The binder covered a surface of Mb0899c, an uncharacterized protein from Mycobacterium bovis, that is built mostly of β-strands and bordered by loops and a short helical stretch. Valines and leucines lie there among polar and charged side chains.

Target sequence: WLLVRGHGPQQPEISAYSHGHLTRVGPYLYCNVVDLDDCQTPQAQGELPVSERYPVQLSVPEVISRAPWRLLQVYQDPANTTSTLFRPDTRLAVTIPTVDPQRGRLTGIVVQLLTLVVDHSGELRDVPHAEWSVRLIF

The binder was a nanobody (VHH), starting from this sequence: ELQLVESGGGLVQAGGSLTVSCAASGFADDEYYNHWSRQAPGKERELVATISKGYQPPYADTVKGRFTISRDNAKNTLYLQMNSLKPEDTAMYYCARSLSSAFPDGYWGQGTQVTVSG

Computed backbone of the complex, before any changes:
């Protein structure tokens, strides 16, 4: 029960912090869970100044952490992108180094909020219905 | 192990049509965003179209209404149908796959050349 400056439903934001720099971003992509063709692109990617010396502190609000969500860590070679799935109520915050010894510099962070769909073969699959994105600037 | 192979390029007269294809091997997960990009000589690579299970970002303004992206999941093959081709569509066409629409650079194929004369 906090005062909200905006009016009406407001889409959730994530926060990314590194060494005195903070960015809060709303979703880059937000789709209706019952109609994944009904999507909005409310905001551009966020940007966060970083250095190799300090990690990123990423936090997500409860509306994200209460559902299955996925963290993508995008590196300078995007083929090295890593994906970590978090089950509901297991993680609110993640510390992410900006350099990986094998993958190089972290260039982006994506948070995906997942929903289940049935594919054409009848199998359940997790697909993103909302995404938040932050580009890291060295 | 993961491979994307484009095919179907060639020489076409202006006003004609062409379909390019991208066959994927080693990709079993259809949660990827599938992209077509193109690069003309001396120009930067341009994202043309993206398709995924859910959200489909807009086509590039330069091809909107003329190009259609589609996917055959059974064949694990991505298509780009190009109609009303113009000389400025001449480029090397690449397919790519990524896990996020915000970072469309991921696995890339070697490309297929499309040349539009006239």
């Amino acid at each position: 029960w906090l005062l909200v400056r905006g009016h009406g439903p407001q889409q959730p934001e994530i926060s990314a912090y590194s060494h005195g720099h903070l960015t809060r971003v709303g979703p880059y992509l937000y789709c209706n869970v019952v109609d994944l063709d009904d999507c909005q692109t409310p905001q551009a990617q966020g940007e966060l100044p970083v250095s190799e010396r300090y990690p990123v502190q990423l936090s997500v609000p409860e509306v994200i952490s209460r559902a299955p969500w996925r963290l993508l860590q995008v590196y300078q070679d995007p083929a090295n992108t890593t994906s970590t799935l978090f089950r509901p109520d297991t993680r609110l915050a993640v510390t992410i180094p900006t350099v990986d010894p094998q993958r190089g510099r972290l260039t982006g962070i994506v948070v995906q909020l997942l929903t289940l769909v049935v594919d054409h073969s009848g199998e359940l699959r997790d697909v993103p219905h909302a995404e938040w994105s932050v580009r890291l600037i060295f | 192990e993961l491979q994307l192979v484009e095919s179907g390029g060639g020489l076409v007269q202006a006003g004609g049509s062409l379909t390019v294809s991208c066959a994927a091997s080693g990709f079993a997960d259809d949660e990827y965003y599938n992209h077509w990009s193109r690069q003309a000589p001396g120009k930067e690579r341009e994202l043309v179209a993206t398709i995924s299970k859910g959200y489909q970002p807009p086509y590039a303004d330069t091809v909107k209404g003329r190009f259609t992206i589609s996917r055959d999941n059974a064949k694990n093959t991505l298509y780009l149908q190009m109609n009303s081709l113009k000389p400025e569509d001449t480029a090397m066409y690449y397919c790519a796959r990524s896990l996020s629409s915000a970072f469309p650079d991921g696995y890339w194929g070697q490309g297929t050349q499309v040349t539009v004369s006239g």

All structures and outcomes here were computed, and none was confirmed by experiment. A script chose the edits, applying each set to the best design so far, called the incumbent. Numbering is sequential along each chain, with no antibody scheme, and residues belong to the binder unless marked as the target's.

At the start, CDR3 laid Leu99 against target Leu72, and Phe103 against target Val74, Gly108 and Val110. Tyr33, Ser100 and Ser101 hydrogen-bonded to target Glu131, while Asp30 and Glu31 of CDR1 formed salt bridges with target Arg125 and Arg70, respectively.

## Design 1: K53Q

K53Q, in CDR2, was predicted to be harmless but no help. Lys53 had rested against target Arg125, bringing like charges together. Glutamine kept that contact without the charge, but Leu99 and Tyr107 lost packing as Tyr55 and Pro58 gained some, so the changes may have cancelled. The starting design remained the incumbent.

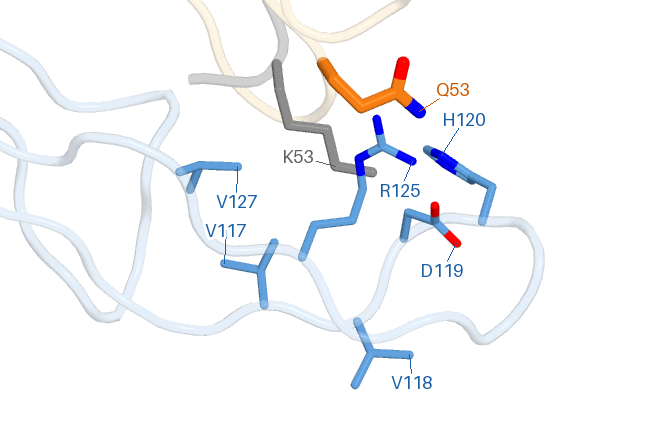
K53Q near target Asp119, Arg125 and Val127, with the old side chain in gray, the new one in orange and target residues in blue. In every panel, a dashed line is a polar contact in that particular model; some don't hold up in repeat predictions, and the text doesn't count them.

## Design 2: D30E+G54V+G106F

With an edit in each CDR, D30E+G54V+G106F left predicted binding about the same. Where the glycines had only grazed the surface, Val54 met target Leu36 and Val127, and Phe106 met target Val74 and Pro78. Glu30, however, did not keep the salt bridge to target Arg125, which may have offset the added nonpolar contact. The edits were not kept.

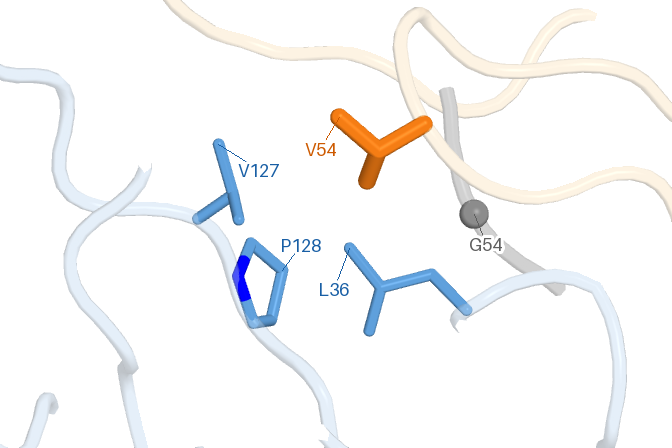
G54V beside target Leu36, Val127 and Pro128.

## Design 3: S101W

The CDR3 edit S101W was predicted to be neutral. It exchanged serine's hydrogen bond to target Glu131 for an indole ring lying against target Tyr28, Leu29 and Thr41. There was apparently room for a large side chain, but the Asp30 salt bridge and some packing by Leu99 and Ala102 disappeared. The incumbent stood.

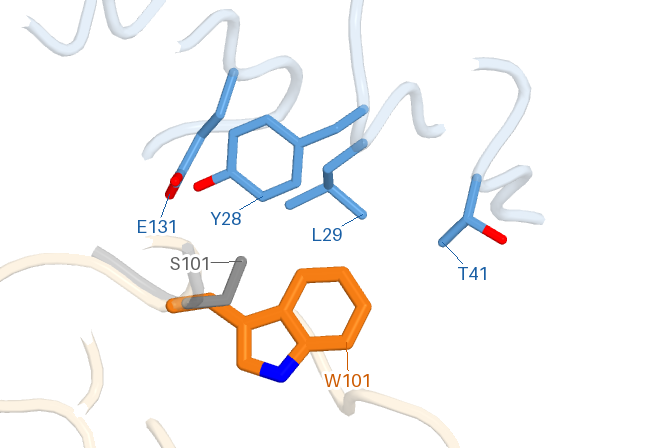
S101W with target Tyr28, Leu29, Thr41 and Glu131.

## Design 4: G54I+S100A

The design carrying G54I+S100A was predicted to bind more weakly and was set aside. Ile54 reached target Val117, Asp119 and Val127, while Ala100 stayed on target Val110 but had no hydroxyl to offer target Glu131. The binder shifted, bringing Glu1 near the like charge of target Asp77. Neither edit was made alone, so the loss could not be assigned to one.

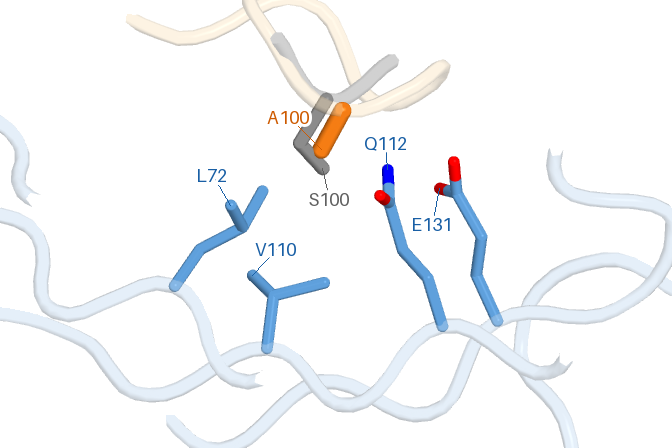
S100A among target Leu72, Val110, Gln112 and Glu131.

## Design 5: K53Q+S101V+A102S

Together, K53Q+S101V+A102S were predicted to be helpful, and this design became the incumbent. Ser102 retained alanine's packing against target Tyr28 and Gln45. It added side-chain hydrogen bonds to target Glu131 and Ser133, along with backbone hydrogen bonds involving target Gln45 and Glu131. Val101 held target Glu131 through the backbone, and Gln53 removed the positive charge beside target Arg125.

Tyr33 and Ser100 gave up their bonds to target Glu131, so the polar contacts around that carboxylate moved along CDR3. A small hydroxyl able to bridge neighboring polar groups is a plausible source of the gain, although A102S was never isolated.

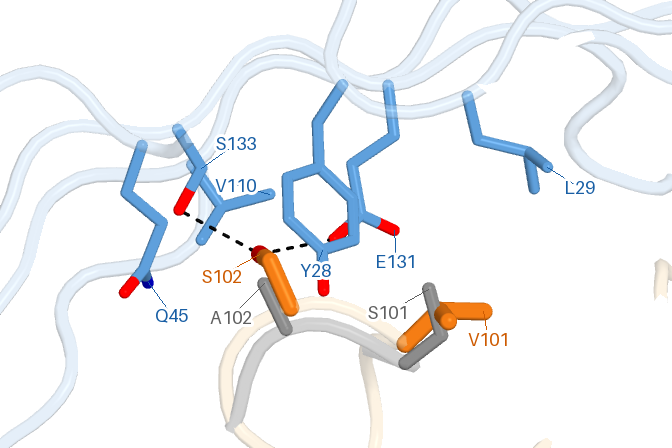
A102S and S101V with target Tyr28, Leu29, Gln45, Glu131 and Ser133.

## Design 6: S102N

On the new incumbent, S102N was predicted to be harmful. Asparagine still touched target Tyr28 and bonded to target Ser133, but the bonds to target Glu131 and Gln45 were gone. Its larger amide probably could not reproduce the geometry of the serine hydroxyl, and Ser102 stayed.

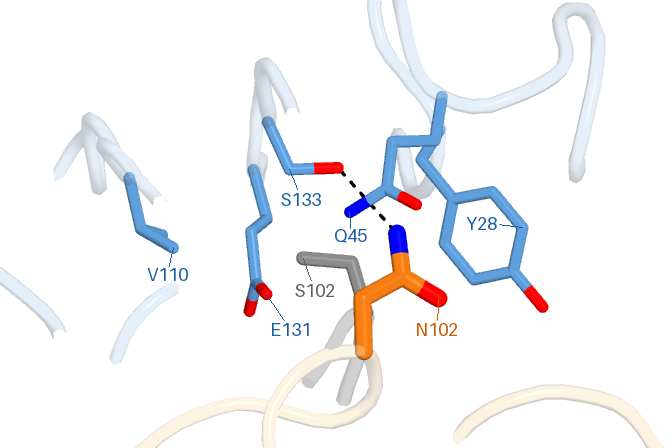
S102N near target Tyr28, Gln45, Glu131 and Ser133.

## Design 7: S100A+G106A

Tighter binding was predicted for S100A+G106A, and both CDR3 edits were carried forward. Ala100 sat on target Val110 as serine had, Ala106 turned a glancing contact with target Pro78 into packing, and Val101 gained contact with target Leu29.

Unlike in design 4, Ser100 had already lost its bond to target Glu131, so removing the hydroxyl may have cost little and suited the nonpolar neighbor. Alanine at 106 may also have stiffened the loop. The share of each edit was unresolved.

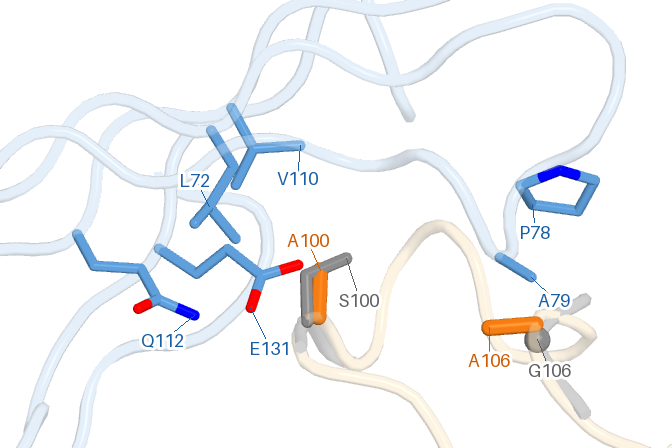
S100A and G106A with target Leu72, Pro78, Ala79 and Val110.

## Design 8: D30S+E31D+P104I

D30S+E31D+P104I made no clear difference to predicted binding and was not kept. In CDR1, Ser30 had no stable contact and Asp31 only brushed target Arg125, Asp126 and Val127. In CDR3, Ile104 reached target Gly108, Ser133 and Arg135, where proline had made no lasting contact. The binder shifted and Ser102 let go of target Gln45, so the new packing came with losses elsewhere.

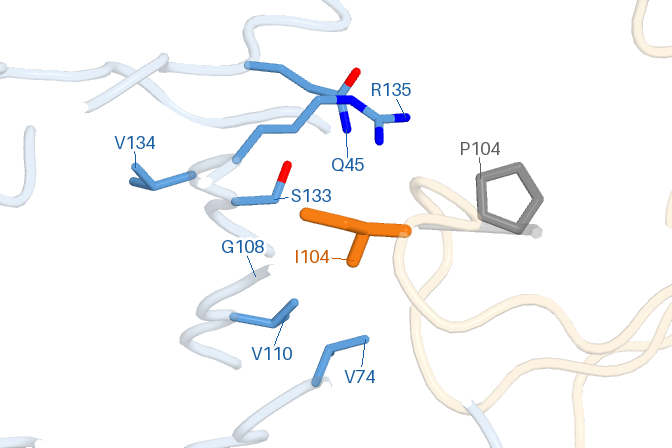
P104I near target Gly108, Ser133 and Arg135, with the old binder overlaid on the new pose.

## Design 9: D30S

Alone, D30S was predicted to be harmless, with no gain. Asp30 no longer held the target steadily in this incumbent, and serine did not either, which suggests that the charge was dispensable by this stage. The incumbent was unchanged.

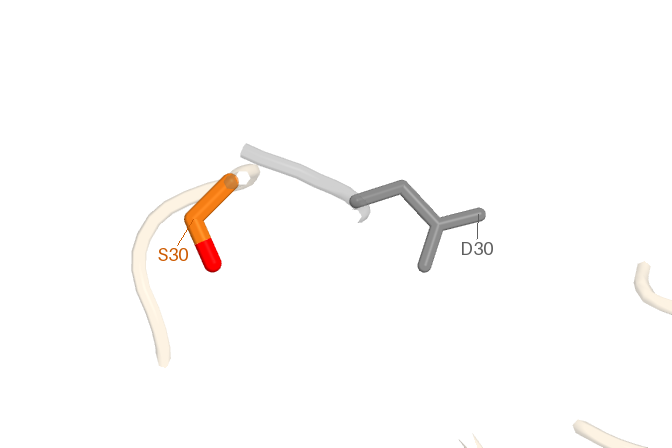
D30S, with no target residue close enough to be drawn.

## Design 10: D105W

Weaker binding was predicted for D105W in CDR3, so Asp105 was retained. Both aspartate and tryptophan merely skimmed target Pro78. Elsewhere, Ser102 lost its packing on target Gln45 while Gln53 and Asn73 gained contacts. These changes did not clearly explain the result.

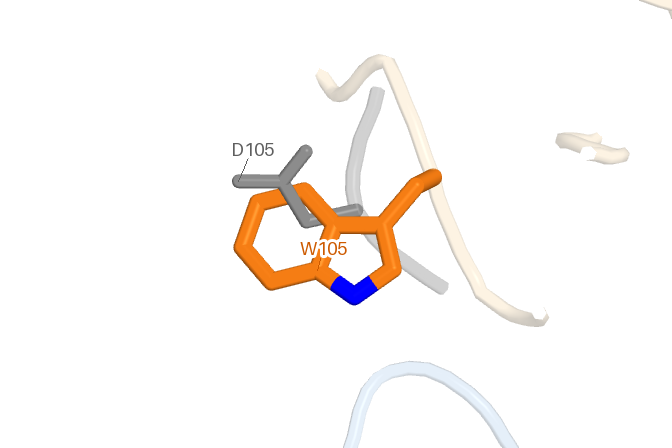
D105W, with no target residue within drawing distance.

## Design 11: A100M

A100M was predicted to be harmful and was dropped. Methionine extended beyond target Val110 to target Leu72 and Val74, but Val101 came off target Leu29, and Gln56 lost its backbone hydrogen bond with target Asp37. Although the nonpolar chemistry matched the patch, the longer side chain may have disturbed the seating of the loop.

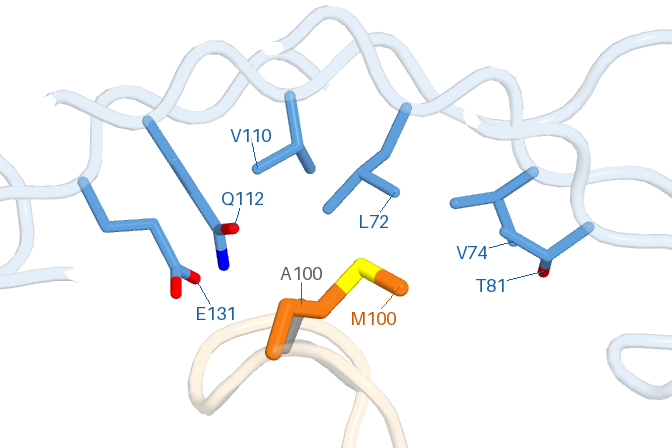
A100M against target Leu72, Val74 and Val110.

## Design 12: Y107I

With Y107I, at the end of CDR3, the nanobody was predicted to bind more weakly. Tyrosine had leaned on target Ala79 in the helical stretch. Isoleucine found no stable partner, and neighboring Ala106 lost target Pro78. The ring's reach probably helped hold this edge of the interface, and Tyr107 stayed.

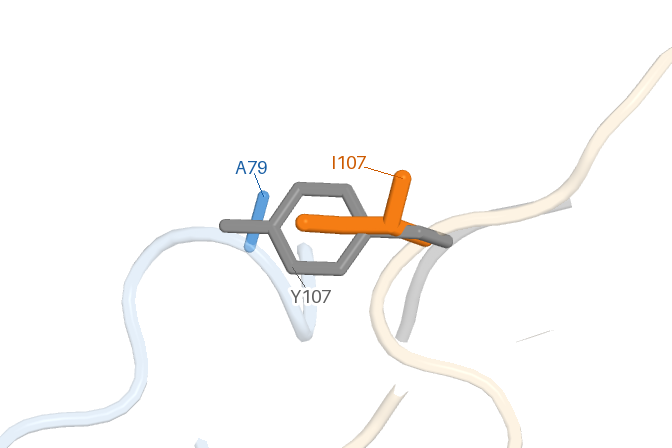
Y107I beside target Ala79.

## Design 13: Y55G

The CDR2 edit Y55G was predicted to be harmless, though it did not displace the incumbent. Tyr55 had packed against target Leu36, whereas glycine hardly reached that target loop. Losing an entire ring with so little effect suggests that this contact contributed little, or that a more flexible backbone made up for it.

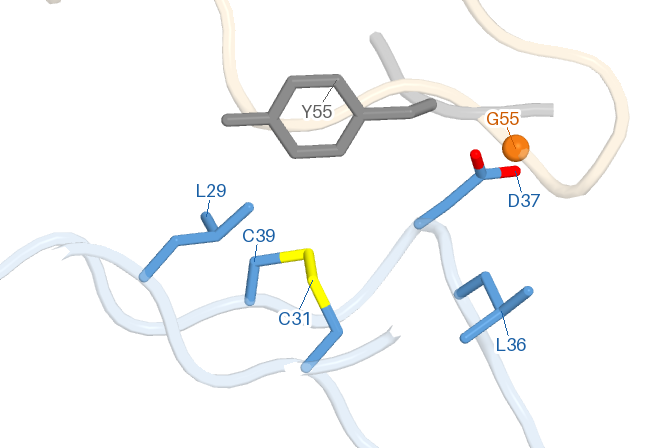
Y55G near target Leu29, Cys31, Leu36 and Asp37.

## Design 14: L99T+A100L

L99T+A100L was predicted to be very harmful. Leu99 had packed against target Leu72 and Thr81 and made a backbone hydrogen bond with target Gln112, and threonine kept only a trace of that contact. Leu100 spread across target Leu72, Val110 and Glu131, while Tyr107 left target Ala79. Lost nonpolar surface at 99 and extra bulk at 100 may both have mattered, the latter echoing A100M. Neither edit was kept.

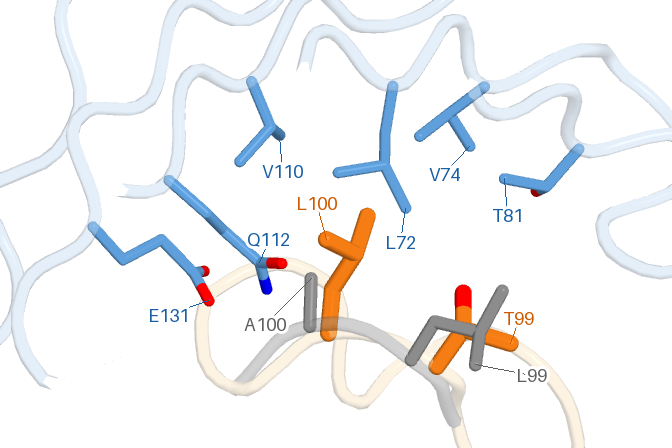
A100L and L99T with target Leu72, Thr81, Val110 and Gln112.

## Design 15: S102Q

Predicted binding was about level after S102Q. Glutamine kept the packing on target Tyr28 but none of serine's hydrogen bonds. The binder shifted, taking Phe103 off target Val74 and Gly108 while Tyr33 bonded to target Glu131 and CDR2 found new contacts. That rearrangement may have compensated in a way not seen with asparagine. Ser102 remained in the incumbent.

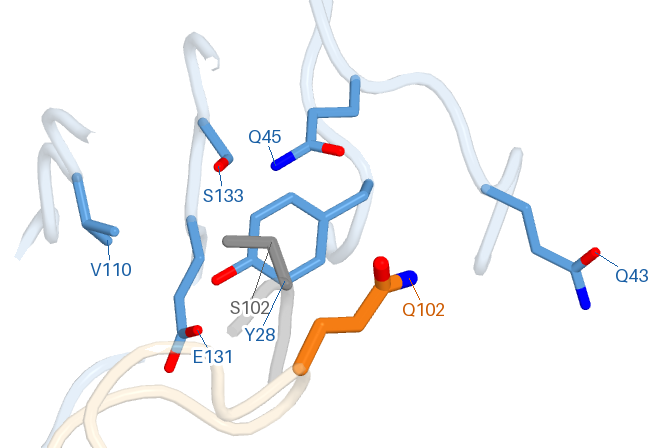
S102Q near target Tyr28, Gln45, Glu131 and Ser133.

## Design 16: S102N+F103R+D105V

The CDR3 combination S102N+F103R+D105V was predicted to bind far more weakly and was discarded. The binder could not be placed reliably, so its contacts were unknown. S102N had already been unfavorable alone, and F103R put a charge where a ring had covered target Val74, Gly108 and Val110. Either could have contributed, as could D105V.

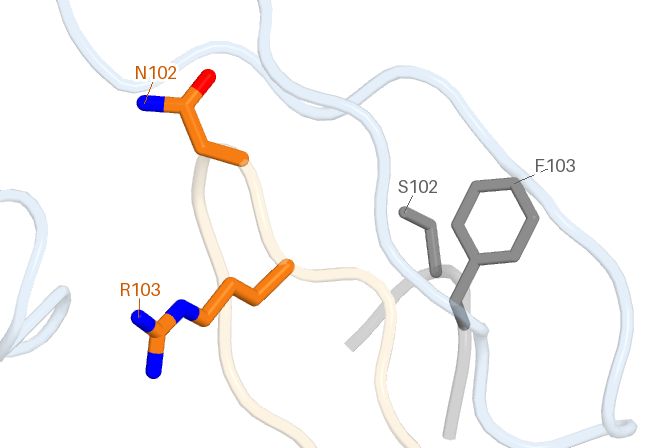
S102N and F103R, with the old binder overlaid on the new pose and no target residue near enough to draw.

## Design 17: V101I

V101I was predicted to be neutral and was not adopted. Isoleucine preserved the contact with target Leu29 and the backbone hydrogen bond with target Glu131, and it also reached target Tyr28. Tyr32 gained contacts, while Ala106 lost target Pro78. As with tryptophan earlier, the position seemed to accept extra bulk without rewarding it.

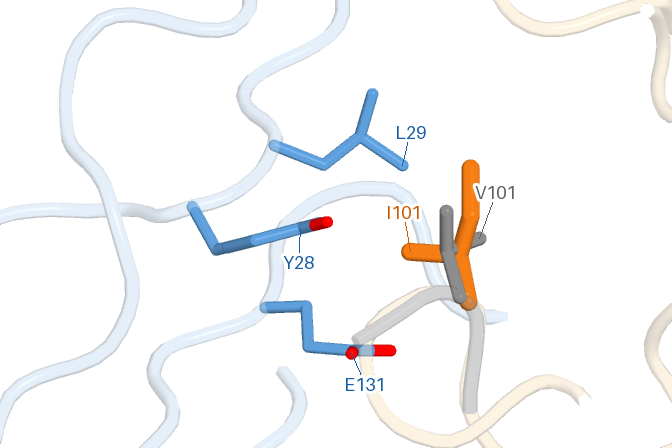
V101I with target Tyr28, Leu29 and Glu131.

## Design 18: Y33H+S102V

Much weaker binding was predicted for Y33H+S102V, and the incumbent stood. Position 33 in CDR1 touched the target only lightly before and after. Val102 packed against target Tyr28 and made a backbone hydrogen bond with it, but the bonds to target Gln45, Glu131 and Ser133 vanished. A branched nonpolar group in this polar spot is a likely cause, though an effect of His33 could not be excluded.

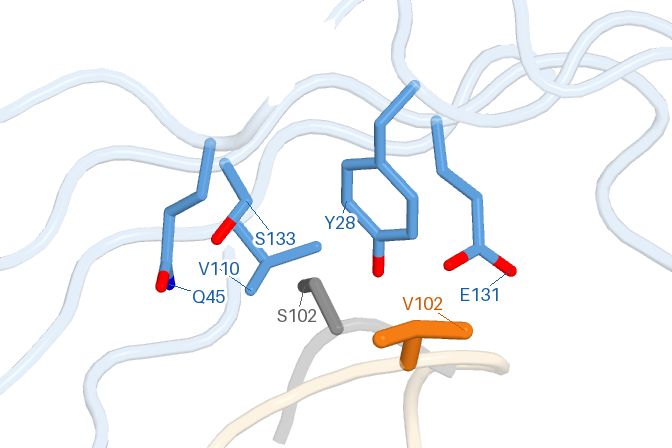
S102V among target Tyr28, Gln45, Glu131 and Ser133.

## Design 19: P104I

By itself, P104I was predicted to make the nanobody bind far more tightly, and it was kept. Proline had lacked any steady contact, whereas isoleucine lay against target Gly108 and Arg135. A glycine leaves space on a strand's surface, and arginine's long stem offers carbon to pack against. Replacing proline may also have freed the CDR3 backbone.

The binder shifted, giving up the contacts of Ser102 with target Gln45 and of Gln56 with target Asp37. In return, Leu2 met target Ala79, Asp29 formed a salt bridge with target Arg125, and Glu31 settled on target Val127. P104I had brought no net gain in design 8, so the CDR1 edits there apparently masked it. Since D30S alone was neutral, the shorter side chain of E31D is the likelier reason, though it was never tested separately.

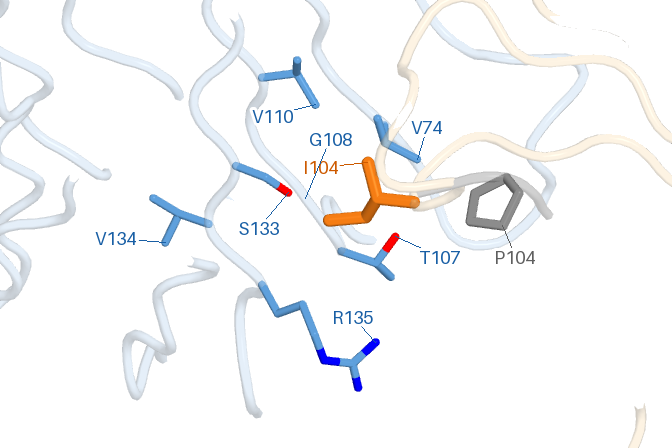
P104I with target Gly108, Val110, Ser133 and Arg135, the old binder superimposed on the new pose.

## The resulting nanobody

Design 19 was the best overall, differing from the start by K53Q+S100A+S101V+A102S+P104I+G106A. It was predicted to bind far more tightly than the starting design, and its interface was modelled with confidence.

Final sequence: ELQLVESGGGLVQAGGSLTVSCAASGFADDEYYNHWSRQAPGKERELVATISQGYQPPYADTVKGRFTISRDNAKNTLYLQMNSLKPEDTAMYYCARSLAVSFIDAYWGQGTQVTVSG

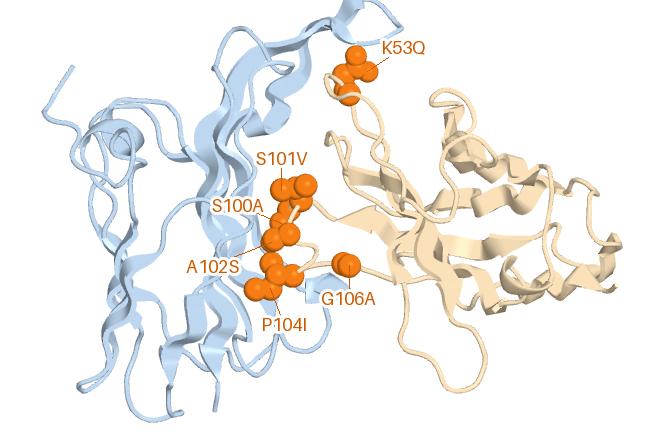
The whole final complex, with the target in pale blue, the binder in pale orange and the side chains that differ from the start as orange spheres.

## What this target wants from a binder

The predictions favored an interface carried by CDR3, with nonpolar side chains around a small polar center. That meant leucine at 99 against target Leu72, a small alanine at 100 over target Val110, and isoleucine at 104 against target Gly108 and Arg135, the only gain traced to a single edit. Serine at 102 bonded to target Glu131 and Ser133, and of its later replacements only glutamine held level, in a different pose. Valine or isoleucine served at 101, beside target Leu29, and tyrosine at 107 reached target Ala79. Alanine at 106 and neutral glutamine at 53 each arrived in a favorable combination.

The predictions disfavored methionine or leucine at 100, asparagine or valine at 102, threonine at 99, arginine at 103, tryptophan at 105 and isoleucine at 107, although several of these were seen only alongside other edits. Asp105 packed against target Val74 and Thr81 in the final pose, where Phe103 was no longer among the main contacts. Positions 30 and 55 tolerated smaller residues when tested, while Asp29 and Glu31 looked worth preserving with Ile104. Added contact alone often brought no predicted benefit, so a larger side chain is best judged by how the whole loop sits afterward.